The binder covered a largely helical face of the colicin D immunity protein domain-containing protein from Actinomycetes, where leucines and aromatic rings lie among many acidic side chains.

Target sequence: MSVLERYRSLLCEEYGEELTTRIFDDPAFLNFVAEMHELEGGELDGVACEVAFHLVEHLDDNPGDSANDAYAELRRRLHPRGSA

Starting minibinder: DEREEIREAVRKRINFYFILIEFLIDIYVGAVKDEEERKELREIFEELAEEARRELEEVFREMSPGESEREIFKKLREIFLRFLRFLRLIARQ

Folding the sequences together gives this model.
């Protein structure tokens, strides 16, 4: 079983199958991971786990939001404006 | 009662974060090819993990009756996110 599949199982146990499926089966998820990996670098599996964690936590707390809303929040958290 | 249910939910979430901490350390350490570098990295990450675990337990111990479940989960999430940022920063070095 791959690293990401094991991580998905952990999230499923904690947050339920419906939320987990909504995130991991969304075709946008891999685009989020790829973009975050380009921006931040590092280990791809680690980046994927971080993105999945943020999406799950955000949507668990804000069930009316979209995966794009959750990812936009992650982007903003990591790259806040105002350094100029 | 509701307070006991909140405490149970918080404990469950903390235990979940403990599992994730170990899982993520294994991912980052396992990506390093040099054996000596892996050992050094794991020692650093385990020290960070110990601090994160203590902070998570402290949130549980210091729960106040006026705090909502959402407020408590926010505290837990912030601790875990800080741990993630440290792992990422150190792994890039």
């Amino acid at each position: 079983m791959s690293v990401l599949e094991r991580y998905r199982s952990l999230l499923c146990e904690e947050y339920g199958e419906e939320l987990t499926t909504r995130i991991f089966d969304d075709p946008a998820f891999l685009n989020f991971v790829a973009e975050m990996h380009e921006l931040e670098g590092g280990e791809l599996d680690g980046v994927a786990c971080e993105v999945a964690f943020h999406l799950v936590e955000h949507l668990d707390d804000n069930p009316g939001d979209s995966a794009n809303d959750a990812y936009a929040e992650l982007r903003r958290r990591l790259h806040p404006r105002g350094s100029a | 009662d509701e307070r006991e249910e909140i405490r149970e939910a918080v404990r469950k979430r903390i235990n979940f974060y403990f599992i994730l901490i170990e899982f993520l350390i294994d991912i980052y350490v396992g990506a390093v090819k040099d054996e000596e570098e892996r050992k050094e990295l794991r020692e650093i990450f385990e020290e960070l993990a110990e601090e994160a675990r203590r902070e998570l337990e402290e949130v549980f111990r210091e729960m106040s009756p006026g705090e909502s479940e959402r407020e408590i989960f926010k505290k837990l999430r912030e601790i875990f996110l800080r741990f993630l940022r440290f792992l990422r920063l150190i792994a890039r070095q």

The binder's first helix ran across the target's Tyr7, Leu10, Leu11 and Tyr15, while its third faced Phe53 and the acidic Glu40, Glu50, Glu57 and Asp61. All structures and binding outcomes here were computed, and none was measured. Each mutant was made from, and compared with, the incumbent, the best design so far.

## Mutant 1: F80Y

F80Y came out behind in the prediction. The ring, on helix 3, still lay against target Phe53, but its hydroxyl found no partner, and binder Phe16 lost touch with target Leu11.

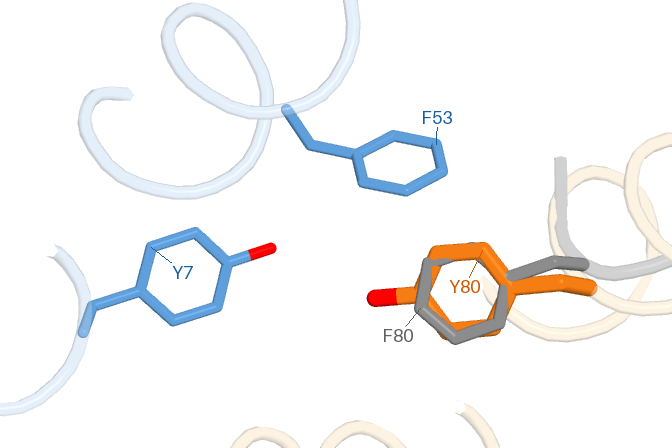
F80Y near target Tyr7 and Phe53, with the old side chain gray, the new one orange and target residues blue. The close-ups each come from a single predicted structure, whose polar contacts are dashed; the text follows the consensus of the predictions, so the two can differ.

## Mutant 2: F23W and L81M

Predicted affinity fell sharply with F23W and L81M. Binder Phe23 had nestled among target Val3, Arg6, Tyr7 and Leu10, and binder Leu81 against target Phe53 and Arg77. No reliable complex emerged; the bulky indole may have crowded its site, but either replacement could be responsible.

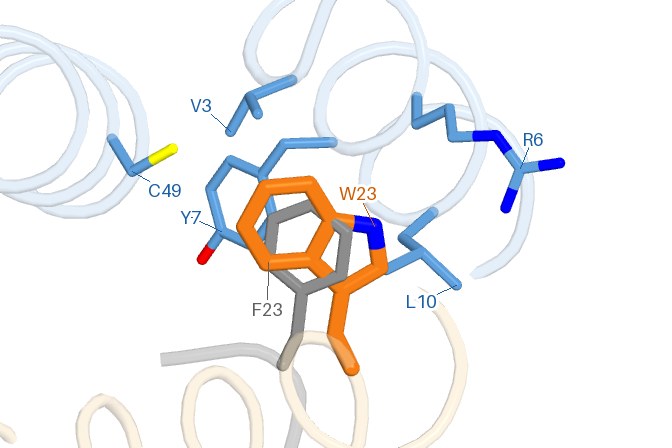
F23W beside target Val3, Arg6, Tyr7 and Leu10.

## Mutant 3: F16Y

F16Y was expected to hurt badly, and left the binder's placement uncertain. Phe16, on helix 1, had sat among target Leu10, Leu11, Glu14 and Tyr15. Burying a hydroxyl in such oily surroundings was probably costly.

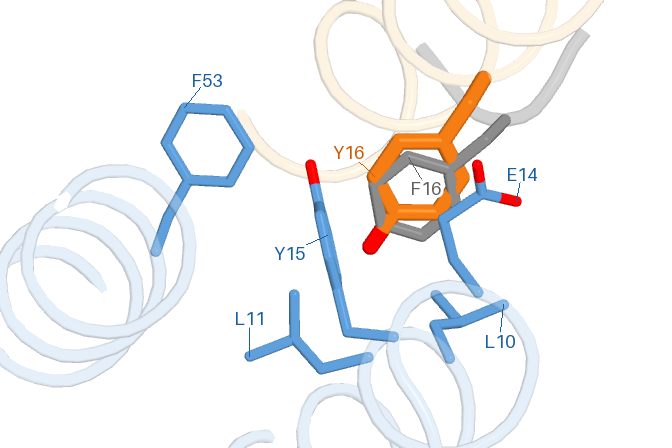
F16Y among target Leu10, Leu11, Glu14 and Tyr15.

## Mutant 4: F23Y and R88K

With F23Y and R88K, the binder was predicted to bind more weakly. Tyr23 kept the old packing and hydrogen-bonded to the backbone of target Val3, while Lys88 preserved the salt bridges to target Glu40 and Glu50. Elsewhere, however, polar links to target Glu57, Asp61 and Arg77 disappeared.

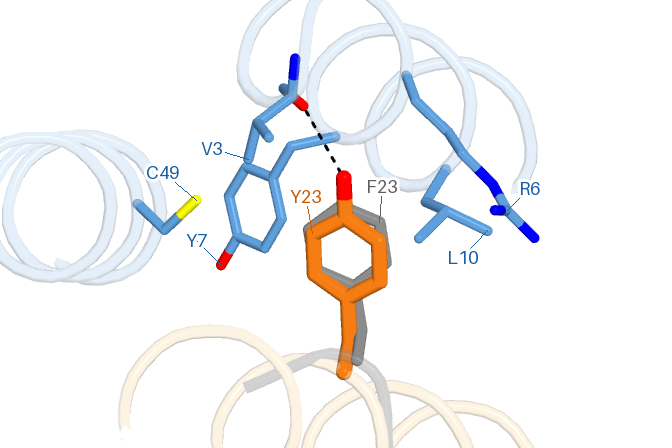
F23Y near target Val3, Arg6, Tyr7 and Leu10.

## Mutant 5: R13Y

R13Y fell far behind in the prediction, without a dependable pose. Binder Arg13 had rested on target Glu14 and Tyr15 and formed salt bridges with Glu14 and Glu57. A neutral ring could not supply that charge pairing, which likely mattered.

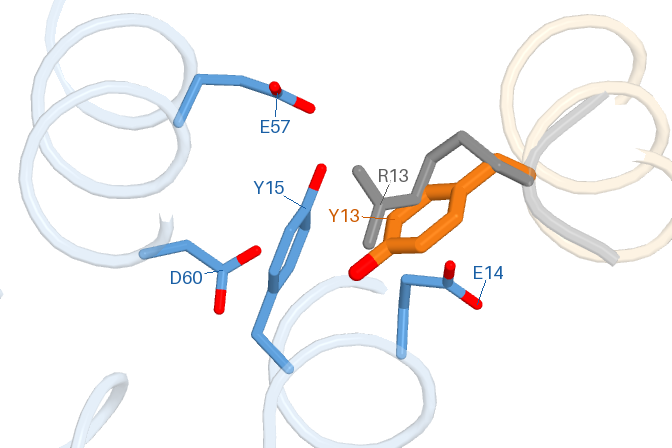
R13Y laid onto the incumbent's pose, near target Glu14, Tyr15 and Glu57.

## Mutant 6: F23Y

F23Y alone lowered predicted affinity. The ring stayed against target Arg6, Tyr7 and Leu10 but left Val3. This replacement was therefore enough to account for the setback in mutant 4, although the role of R88K remained open.

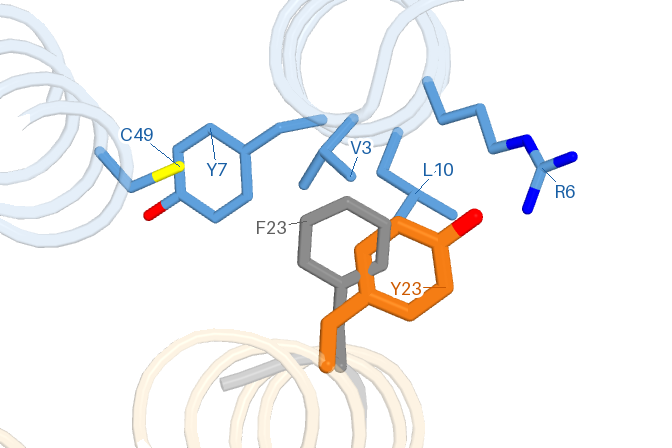
F23Y with target Val3, Arg6, Tyr7 and Leu10.

## Mutant 7: R77K and L81V

R77K with L81V came out ahead in the prediction and became the incumbent. On helix 3, Lys77 kept the salt bridge to target Glu57, gave up the one to Asp61, and leaned on Phe53. The smaller Val81 touched target His54 instead of Phe53 and the target's own Arg77.

The trimmed side chains perhaps fitted better around target Phe53, but neither can be credited separately. The gain came despite Lys77 approaching the like-charged target Arg77, and despite the loss of binder Tyr17's hydrogen bond to target Glu57 and binder Glu78's salt bridge to target Arg77.

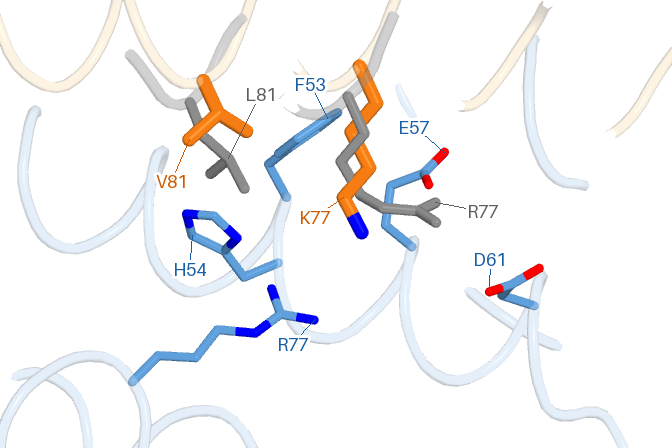
R77K and L81V facing target Phe53, His54, Glu57, Asp61 and Arg77.

## Mutant 8: F16Y and I19L

The pair F16Y and I19L was predicted to bind much more weakly. Tyr16 retained the phenylalanine's neighbours and added target Leu10, which Leu19 only grazed where isoleucine had packed. Binder Lys12 lost its salt bridge to target Glu14. Given mutant 3, the hydroxyl was the stronger suspect.

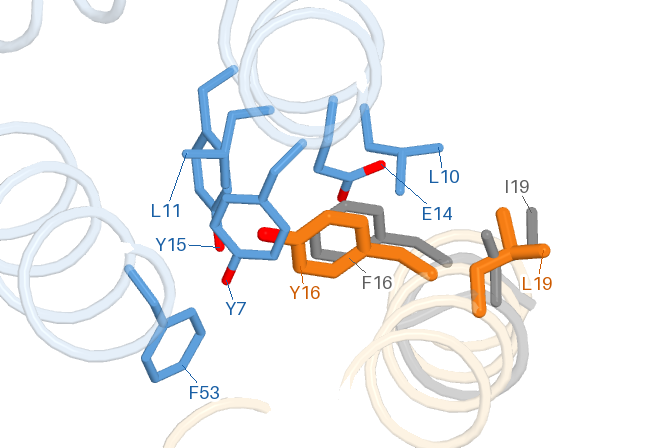
F16Y and I19L near target Leu10, Leu11, Glu14 and Tyr15.

## Mutant 9: F16H and R88W

F16H and R88W sent predicted affinity steeply down. His16 hydrogen-bonded to the backbone of target Leu10 but abandoned Leu11 and Tyr15. Trp88 spread over target Met36, Val47, Val51 and Leu78, sacrificing the salt bridges to Glu40 and Glu50. Its broad new contact apparently could not offset what the pair had lost.

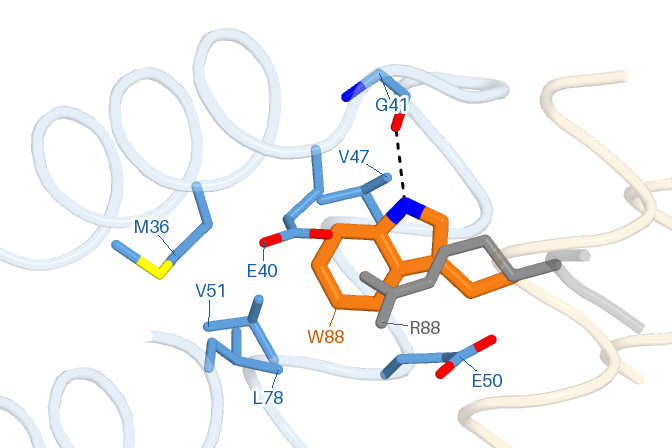
R88W among target Met36, Glu40, Val47, Glu50, Val51 and Leu78.

## Mutant 10: I19Q

I19Q left predicted affinity essentially unchanged, so the incumbent stayed. Glutamine rested on target Leu10 as isoleucine had, suggesting an edge position that could accommodate a polar tip.

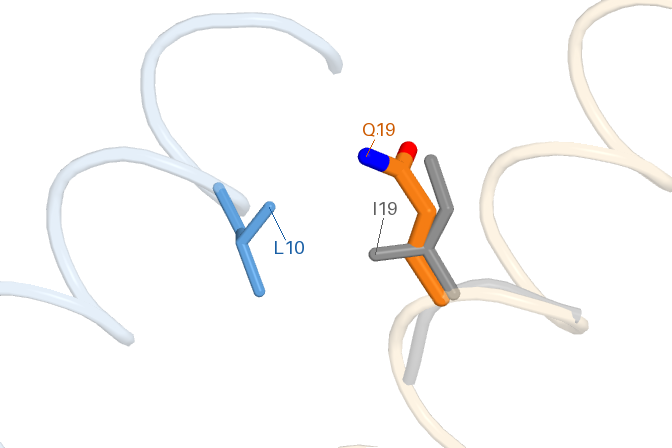
I19Q beside target Leu10.

## Mutant 11: K74R

K74R came out level in the prediction and was not kept. Neither side chain at this helix 3 position engaged the target consistently, and the charge was the same.

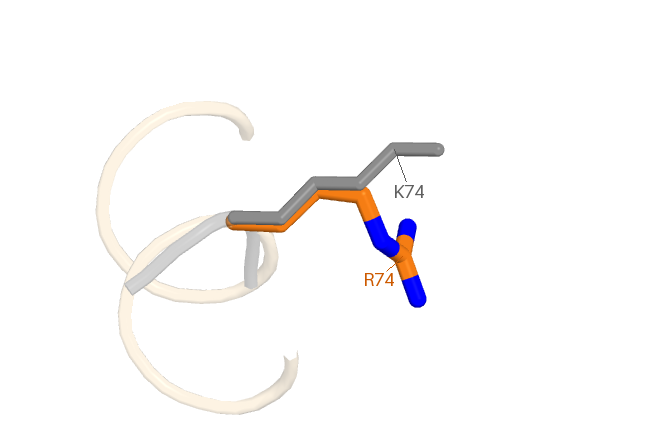
K74R, with no target residue close enough to draw.

## Mutant 12: F80W

F80W was expected to hurt severely. Binder Phe80 had lain against target Phe53, and with tryptophan no trustworthy arrangement was found. Together with the milder loss from tyrosine, this suggested little room for a larger ring.

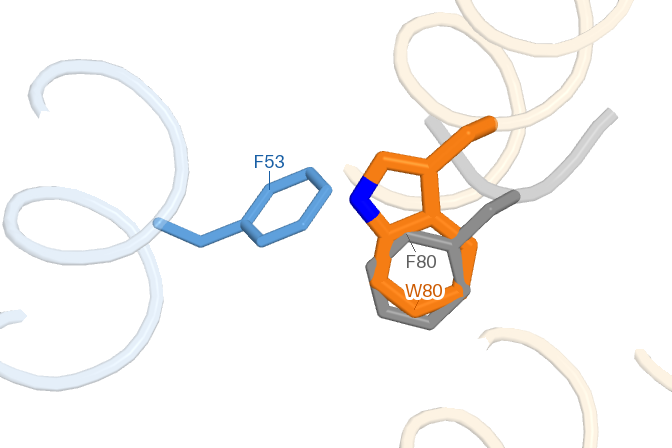
F80W beside target Phe53.

## Mutant 13: R13L and F23Y

Combining R13L and F23Y put the binder far behind in the prediction, with its position unresolved. Leucine could not reproduce the salt bridges to target Glu14 and Glu57. F23Y alone had cost less, albeit in the starting design, so losing the arginine probably deepened the fall.

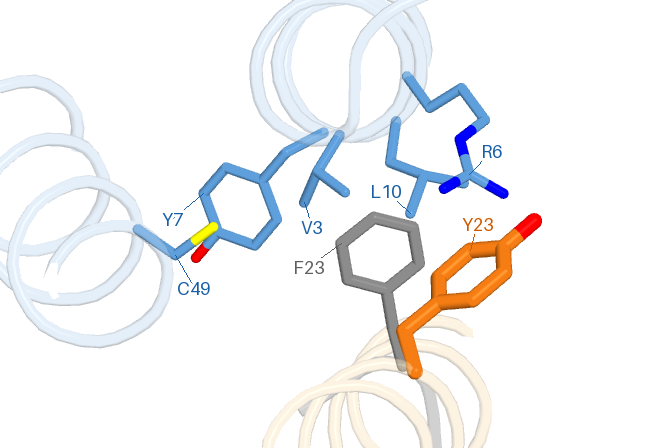
F23Y laid onto the incumbent's pose, near target Val3, Arg6, Tyr7 and Leu10.

## Mutant 14: R13Q and L84N

Predicted affinity dropped heavily for R13Q with L84N. Gln13 only brushed target Glu14 and Tyr15, and the salt bridges from binder positions 12 and 13 vanished. Asn84 still met target Glu50, as leucine had. The pattern again pointed to position 13, without clearing L84N.

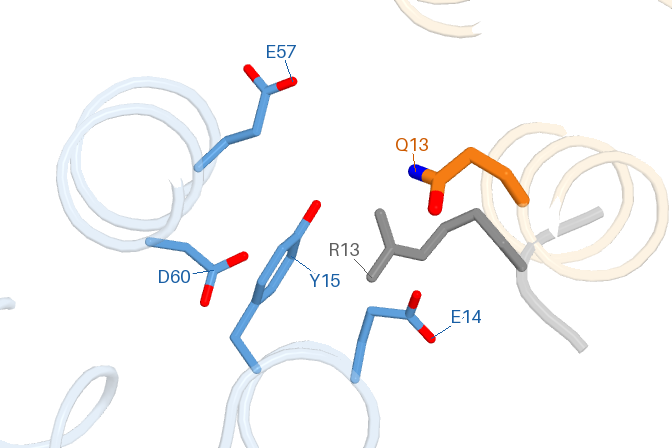
R13Q near target Glu14, Tyr15 and Glu57.

## Mutant 15: L20M and F23D

L20M with F23D was predicted to weaken binding. Met20 stayed on target Tyr7, adding a backbone hydrogen bond, and exchanged Leu10 for Phe53. Asp23 formed a salt bridge with target Arg6 but lost the ring's contacts with Val3 and Leu10. The ion pair may have been poor compensation for that nonpolar cover.

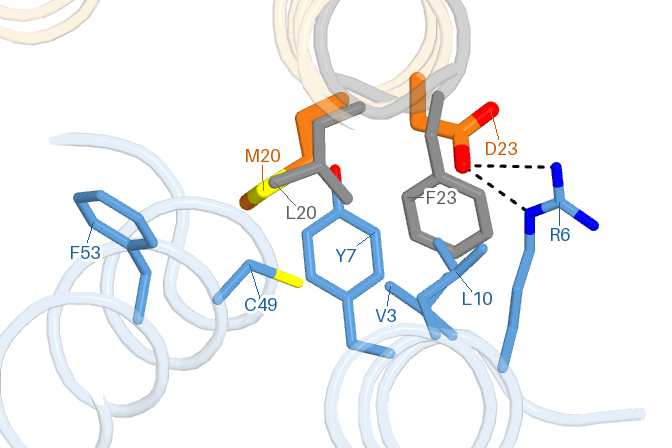
L20M and F23D near target Val3, Arg6, Tyr7, Leu10 and Phe53.

## Mutant 16: F16A and R70Q

F16A and R70Q finished far behind in the prediction, yielding no convincing complex. Alanine removed the ring that had met target Leu11, Glu14 and Tyr15, and glutamine removed the charge paired with target Asp61. Their shares could not be separated.

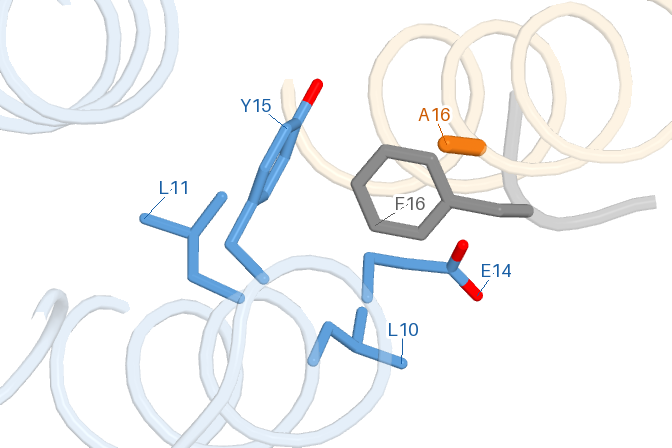
F16A near target Leu10, Leu11, Glu14 and Tyr15.

## Mutant 17: L20D

L20D was predicted to bind more tightly and became the incumbent. Asp20, on helix 1, kept leucine's contacts with target Tyr7 and Leu10 and added a hydrogen bond to Tyr7. Binder Phe16 now reached target Leu10 and Phe53, and binder Leu24 met target Glu50, although binder Arg13 lost its salt bridge to target Glu57. An acid might seem ill-suited to this acidic target, but the short side chain had a polar partner and may have let its neighbours settle closer.

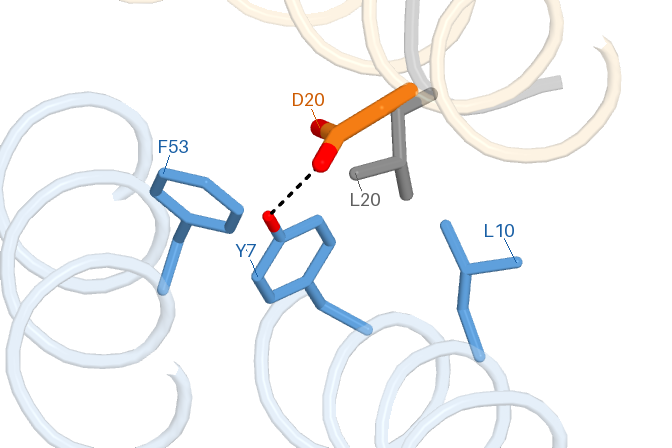
L20D near target Tyr7, Leu10 and Phe53.

## What the predictions favored

The best design carried L20D, R77K and L81V. It had a confidently modelled interface and came out far ahead of the start in the prediction.

Final sequence: DEREEIREAVRKRINFYFIDIEFLIDIYVGAVKDEEERKELREIFEELAEEARRELEEVFREMSPGESEREIFKKLKEIFVRFLRFLRLIARQ

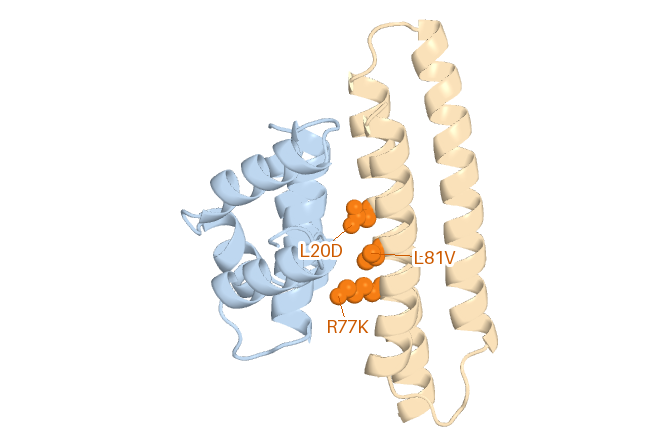
The final complex, with the target pale blue, the binder pale orange and the replaced side chains as orange spheres.

The predictions favored phenylalanine at binder position 16, against target Leu10, Leu11 and Tyr15; at 23, against target Val3, Arg6 and Tyr7; and at 80, against target Phe53. Even an added hydroxyl was expected to hurt at each. Among these rings, position 20 did best with a short aspartate bonded to target Tyr7.

Around that core, the models favored positive residues facing the target's acids, most clearly Arg13 at target Glu14. Binder Arg70 at target Asp61 and binder Arg88 at target Glu40 and Glu50 also stayed, though neither was tested alone. Lys77 and Val81 were favored as a pair, while positions 19 and 74 tolerated the single replacements tried. The changes to avoid, by these predictions, were enlarging, shrinking or adding polarity to the three phenylalanines, and removing the charge at position 13.